# Reshaping a minibinder against a Borreliella plasmid maintenance protein

The binding site on this Borreliella plasmid maintenance protein was a largely helical surface, where isoleucine, valine and methionine side chains lay among polar and charged groups. A 94-residue, three-helix minibinder covered it, chiefly with its second helix.

Target sequence: METELDTILQIELTILVHVIELENAQFSIYPPQKIINRFNNMTKKIVGAEMATPKKIEIYLNKLQKIKIIAKFYTKDKDYGRLVYYKINHPIQKCYSIIKEHYI

Starting binder: SEDDEEVIKALKKALKKMRKALEKERKAYENGEISALEYFAAFAIGLFWIVQQYKEVKKKRKGKARKKLLKLLKDAYKDVYKKFKRAKKALRAA

Modelled complex:
């Protein structure tokens, strides 16, 4: 168990990559709230609880961006200024390999 | 204590519900109702939840209740991880 706990970040990032891929219809705008909602809907279905907060998801997104699995983009909104979205840069299995190499 | 026994009972119930949900996902995948990616994600969520519960128990619990809770989570992790490997193979093949 202790050794598997060293991979907890890998599992969390892998789930997040999956969520982004499901929501990413190439060049789609992804407000962070959609990612949070999708993640929590999935965890609610399996374990009966929401497992993500906005702060937690932002930390994970920043980690994925730093290892270049995702790219962060901005669009201009007349009411809200700049809105952010995310795009996956690699095929999903390459993303899993990159996460494994960085966080194990 | 009585609170300790309630927490242990609640964890057993939650683990049973989670295993039931995961088996439903596996069957749905084998019946062509969900994708390999959805199947993989379900088991990844199960493992993620178990690890989070394990961390929480180590942090907040003490004594014999802590040992019982950690054993339940360790056993569940081992079982779900074995099944997760099968879901991972399915994703690689897709």
């Amino acid at each position: 168990m202790e050794t598997e706990l060293d991979t907890i970040l890998q599992i969390e990032l892998t789930i997040l990559v999956h969520v982004i891929e499901l929501e990413n219809a190439q060049f789609s705008i992804y407000p962070p709230q959609k990612i949070i909602n999708r993640f929590n809907n999935m965890t609610k279905k399996i374990v009966g609880a929401e497992m993500a907060t906005p702060k937690k998801i932002e930390i994970y997104l920043n980690k994925l961006q730093k290892i270049k699995i995702i790219a962060k983009f901005y669009t201009k909104d007349k009411d809200y200024g700049r809105l952010v979205y995310y795009k996956i840069n690699h095929p999903i299995q390459k993303c899993y390999s990159i996460i494994k190499e960085h966080y194990i | 204590s009585e609170d300790d026994e309630e927490v242990i009972k609640a964890l057993k119930k939650a683990l049973k519900k989670m295993r039931k949900a995961l088996e439903k996902e596996r069957k749905a995948y084998e019946n062509g109702e969900i994708s390999a990616l959805e199947y993989f994600a379900a088991f990844a969520i199960g493992l993620f939840w178990i690890v989070q519960q394990y961390k929480e128990v180590k942090k907040k619990r003490k004594g014999k209740a802590r040992k019982k809770l950690l054993k339940l989570l360790k056993d569940a992790y081992k079982d779900v991880y074995k099944k997760f490997k099968r879901a991972k193979k399915a994703l690689r093949a897709a």

All structures and effects on binding described here were computed rather than measured. Each round applied replacements to the incumbent, the best design so far, and only an improved variant was carried forward.

## Round 1: F48Y/R92V

Binder F48, in helix 2, lay against target E12, F39 and M51, while R92 in binder helix 3 made a backbone hydrogen bond to target Q93. The predicted effect on binding was neutral. The tyrosine kept target M51 and hydrogen-bonded to K56, perhaps offsetting lost packing, and the valine only grazed Q93.

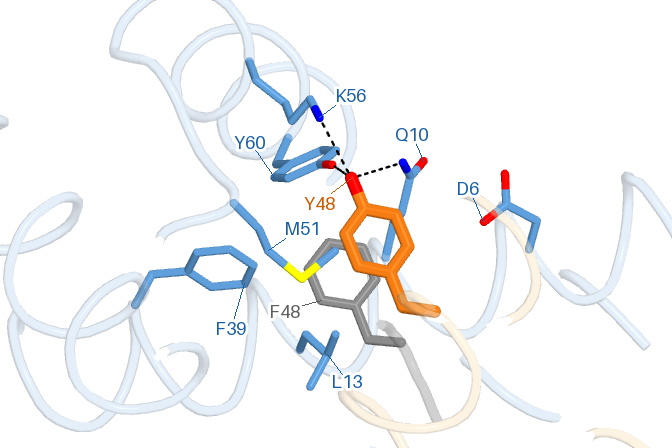
F48Y near target F39, M51 and K56, with the old side chain gray, the new one orange and target residues blue. In every panel, a dashed line is a polar contact in that particular model; the text goes by what most predictions agree on, which may be fewer bonds.

## Round 2: A44N/I45L

In binder helix 2, A44 touched target I15, and I45 nestled among target I15, M42, T43 and I46. Modelled binding held steady. The asparagine hydrogen-bonded to target T14 and the Q10 backbone. The leucine covered much the same patch as before, apparently a conservative exchange.

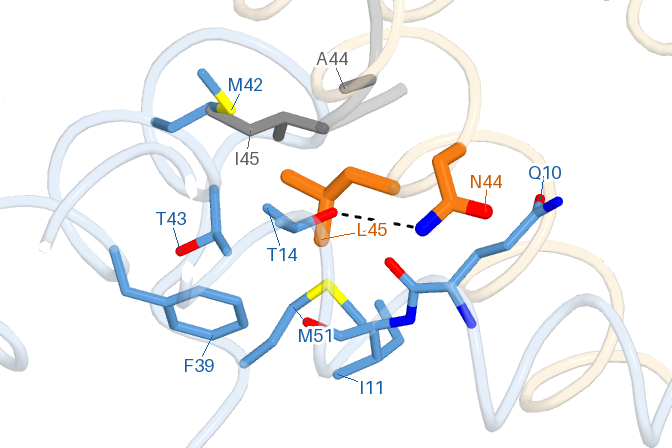
A44N/I45L beside target Q10, T14, M42 and T43.

## Round 3: L37I/W49I

Binder L37 rested on target H18, and binder W49, further along helix 2, on target V47 and M51. The pair was predicted to be strongly affinity-reducing. No reliable pose emerged, so contacts could not explain the loss, although removing tryptophan's broad surface was a plausible cause.

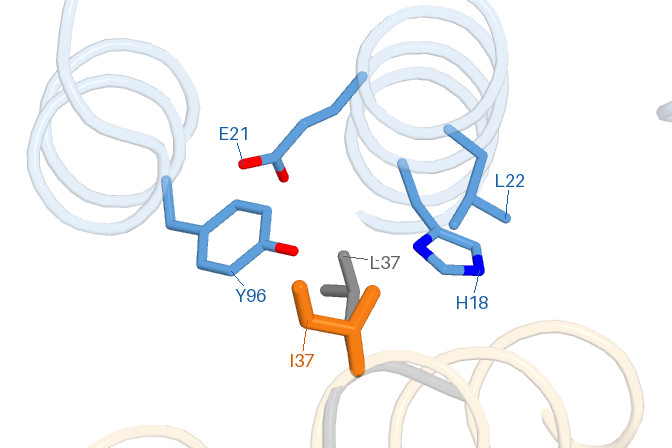
L37I, laid onto the earlier design's pose, near target H18, E21 and Y96.

## Round 4: A41L/F48A

Binder A41 met target H18, and binder F48 met target E12, F39 and M51. Computed affinity turned out essentially unchanged. The leucine reached target L13, L16 and M42, whereas the alanine scarcely brushed L9 and M51. Added packing at one site may have balanced its removal at the other.

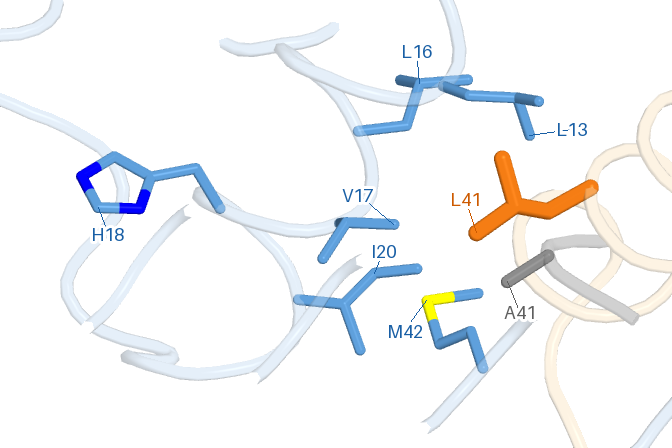
A41L near target L13, L16, H18 and M42.

## Round 5: F40Q/A41W

In binder helix 2, F40 contacted target T14 and Y96, and A41 contacted target H18. The variant was expected to bind about as avidly as the incumbent. The glutamine made little contact, but the tryptophan spread over target I15, V19, R38, F39 and M42, possibly compensating.

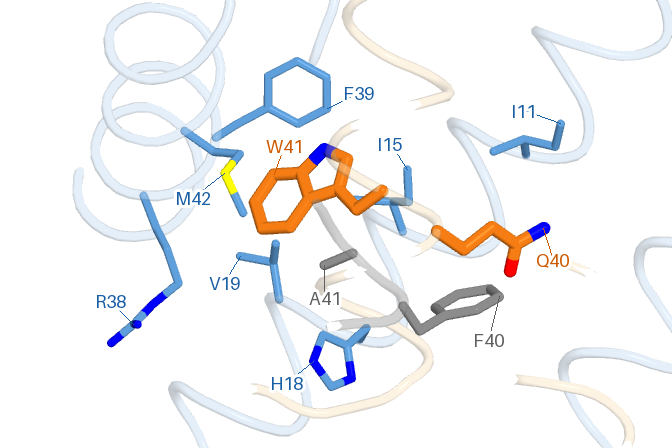
F40Q/A41W near target I11, I15, R38 and M42.

## Round 6: M18Y/G46F

M18, in binder helix 1, leaned on target V47, while binder G46 skimmed target I46 and V47. The predicted effect was a large reduction in binding. The complex could not be modelled confidently. Aromatic rings may have crowded this close approach, but no contacts were available to confirm it.

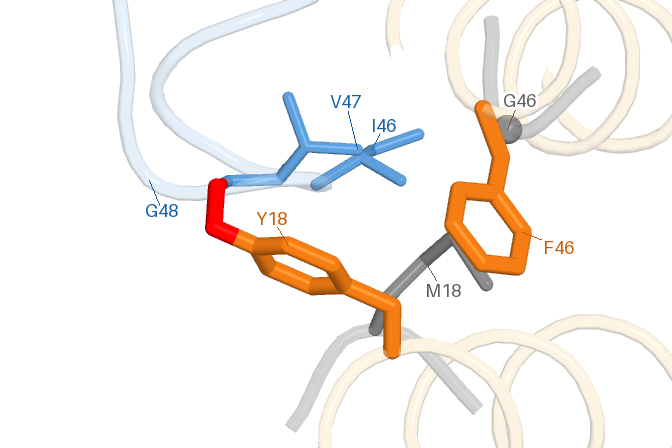
M18Y/G46F beside target I46, V47 and G48.

## Round 7: F48M/W49I

Binder F48 and W49 together covered target E12, F39, V47 and M51. Modelled binding worsened. The methionine touched target I8, E12 and F39, and the isoleucine retained V47 and M51. Since position 48 had tolerated other replacements, the smaller side chain at 49 was the likelier cause.

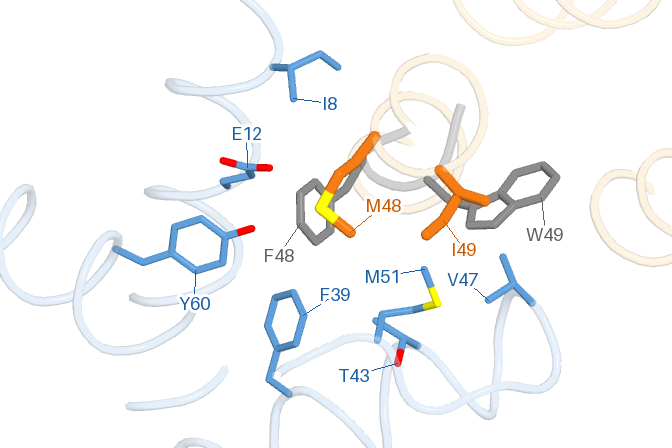
F48M/W49I near target E12, F39, V47 and M51.

## Round 8: E38D/A44K/F48I

Along binder helix 2, E38 grazed target H18, A44 touched target I15, and F48 lay on target E12, F39 and M51. The combination was predicted to be affinity-enhancing and became the incumbent.

The aspartate formed a salt bridge with target R38 and touched M42, despite approaching the like-charged E21. The lysine hydrogen-bonded to target Q10 and lay along T14, while the isoleucine fitted against Q10, I11 and M51. Better matching of polar groups may have helped, but no replacement could be credited alone.

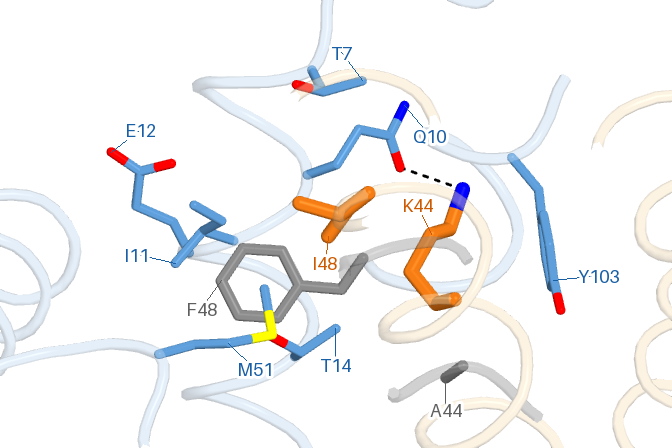
A44K/F48I beside target Q10, I11, T14 and M51.

## Round 9: K44A/I48N

Binder K44 engaged target Q10 and T14, and binder I48 met target Q10, I11 and M51. Computed affinity turned out lower. The alanine touched target I15, and the asparagine I11, E12 and M51. Losing a hydrogen bond and placing an amide among hydrophobic groups could both have contributed.

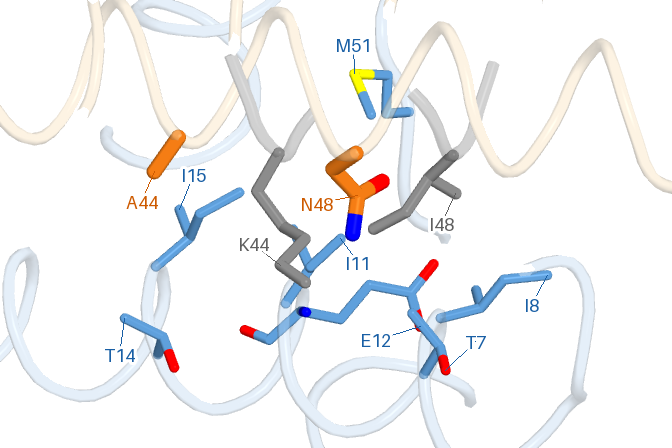
K44A/I48N near target I11, E12, I15 and M51.

## Round 10: K55Y/R66K

Neither K55 in binder helix 2 nor R66 in helix 3 contacted the target consistently. The variant was expected to be on par with the incumbent. The tyrosine reached target E4, apparently to little benefit, and the new lysine stayed clear of the interface.

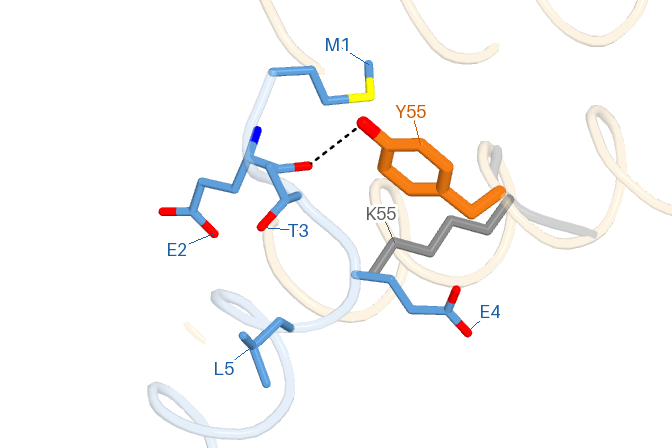
K55Y beside target M1 and E4.

## Round 11: M18I/D38F/K74I

Binder M18 touched target I46 and V47, binder D38 paired with target R38, and K74 in binder helix 3 had no lasting partner. The variant was predicted to bind about as avidly as the incumbent. Binder I18 kept target V47, the phenylalanine kept target M42, and binder I74 remained unengaged. The salt bridge seemed dispensable, perhaps because repulsion from target E21 vanished with it.

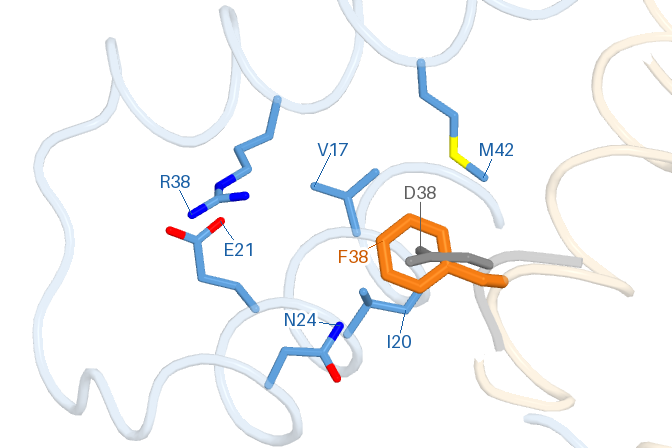
D38F near target E21, R38 and M42.

## Round 12: L22I/V51S

L22, in binder helix 1, rested on target I46, and V51, in binder helix 2, brushed target T7. The predicted effect was an improvement, making this the incumbent. Both new side chains made less contact, so local packing did not explain the gain. Elsewhere, binder K44 gained a hydrogen bond to the target Y103 backbone and binder L91 reached target I104, suggesting that the binder had settled differently.

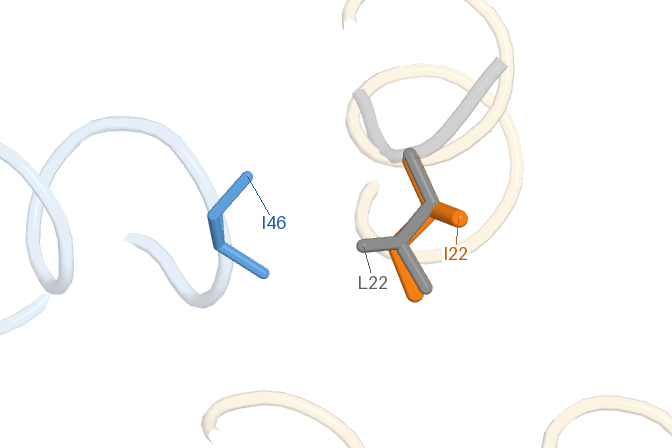
L22I beside target I46.

## Round 13: W49Y/F84Y/L91F

Binder W49 covered target V47 and M51. In binder helix 3, F84 had no regular partner and L91 touched target I104. Modelled binding worsened sharply, and the pose shifted. Binder Y49 lost target M51, binder Y84 stayed unengaged, and the phenylalanine met target K100 and I104. Losing tryptophan was again a plausible, though unisolated, cause.

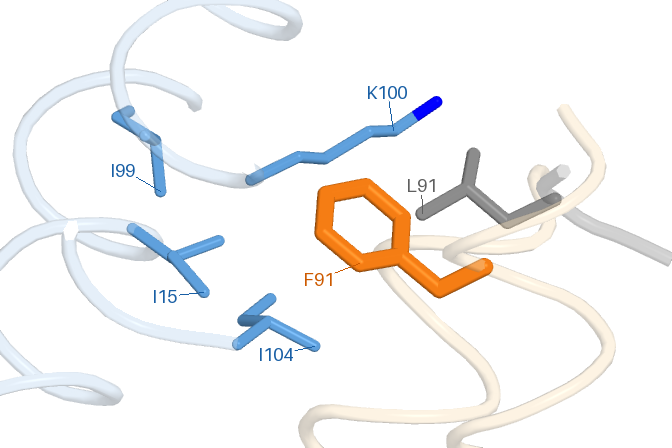
L91F near target K100 and I104.

## Round 14: D38E/K44A/I48L

Binder D38 paired with target R38, binder K44 bonded to target Q10 and Y103, and binder I48 touched target Q10, I11 and M51. The set was predicted to be strongly affinity-reducing. In a shifted pose, the glutamate grazed target H18, the alanine met I15, and the leucine met I8, E12 and M51. The lost polar links had probably helped position helix 2.

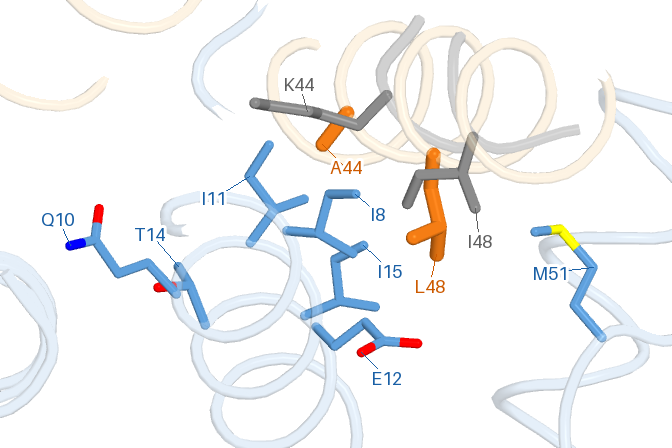
K44A/I48L near target I8, Q10, I15 and M51.

## Round 15: R26M/K44N/Q52D

R26, in binder helix 1, lacked a stable contact, binder K44 linked target Q10 and Y103, and binder Q52 skimmed target M51. Computed affinity turned out lower. The asparagine hydrogen-bonded to target Q10, T14 and Y103, while the methionine and aspartate were unengaged. Binder F40, K88 and L91 all lost target I104, which may have outweighed the new hydrogen bonds.

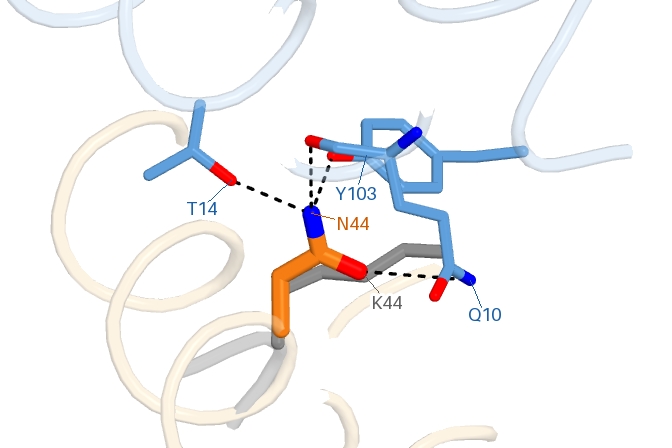
K44N among target Q10, T14 and Y103.

## Round 16: M18V/K44R/F84Y

Binder M18 lay on target I46 and V47, binder K44 bridged target Q10 and Y103, and binder F84 had no steady partner. The variant was expected to bind far more loosely than the incumbent. The valine kept only target V47, the arginine kept Q10 but lost Y103, and the tyrosine just brushed Y103. Positive charge alone was apparently insufficient at position 44, although the other replacements may have contributed.

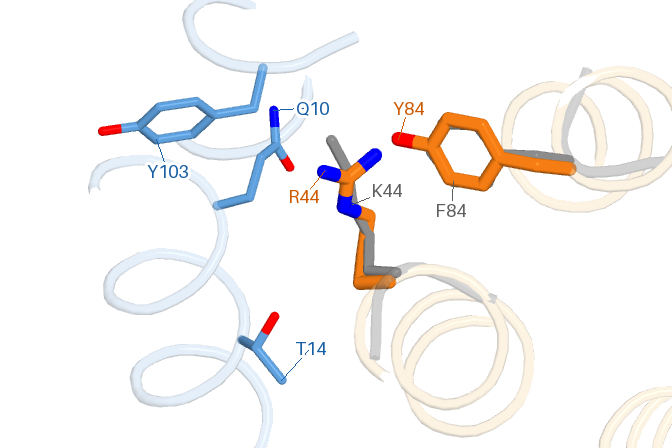
K44R/F84Y near target Q10, T14 and Y103.

## The design carrying L22I/E38D/A44K/F48I/V51S

The best design combined the replacements of rounds 8 and 12. It had a confidently modelled interface and was predicted to bind far better than the starting binder.

Final binder: SEDDEEVIKALKKALKKMRKAIEKERKAYENGEISALDYFAAFKIGLIWISQQYKEVKKKRKGKARKKLLKLLKDAYKDVYKKFKRAKKALRAA

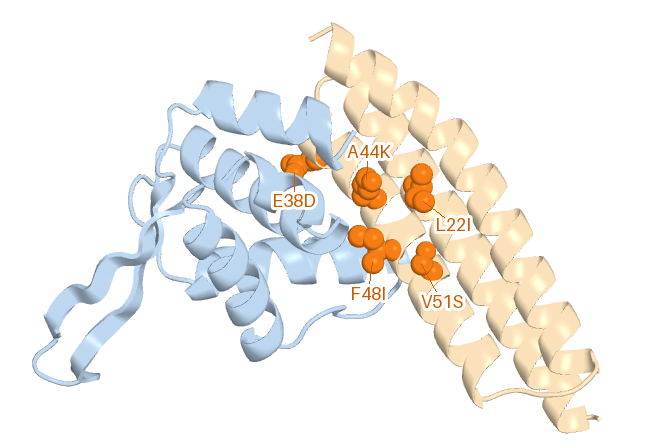
The final complex, with the target pale blue, the binder pale orange and side chains differing from the start as orange spheres.

The predictions favored hydrophobic cover over target M42, I46, V47 and M51, supplied by binder M18, I45, I48 and W49 together with the small A21, A41 and A42. Binder L37 rested on target I20, E21 and Y96, while binder F40, K88 and L91 gathered around target I104.

Among polar groups, they favored lysine at binder position 44, reaching both target Q10 and the Y103 backbone. Binder E25, S35 and D38 paired with target K45, E21 and R38, respectively, although phenylalanine also served at binder position 38.

The predictions disfavored variants that shrank binder W49, replaced K44, or put aromatic rings at both 18 and 46. Because replacements always came in groups, these preferences remained inferences, but they pointed to a broad aromatic at 49, a long, flexible hydrogen-bond donor at 44, and little added bulk opposite target I46 and V47.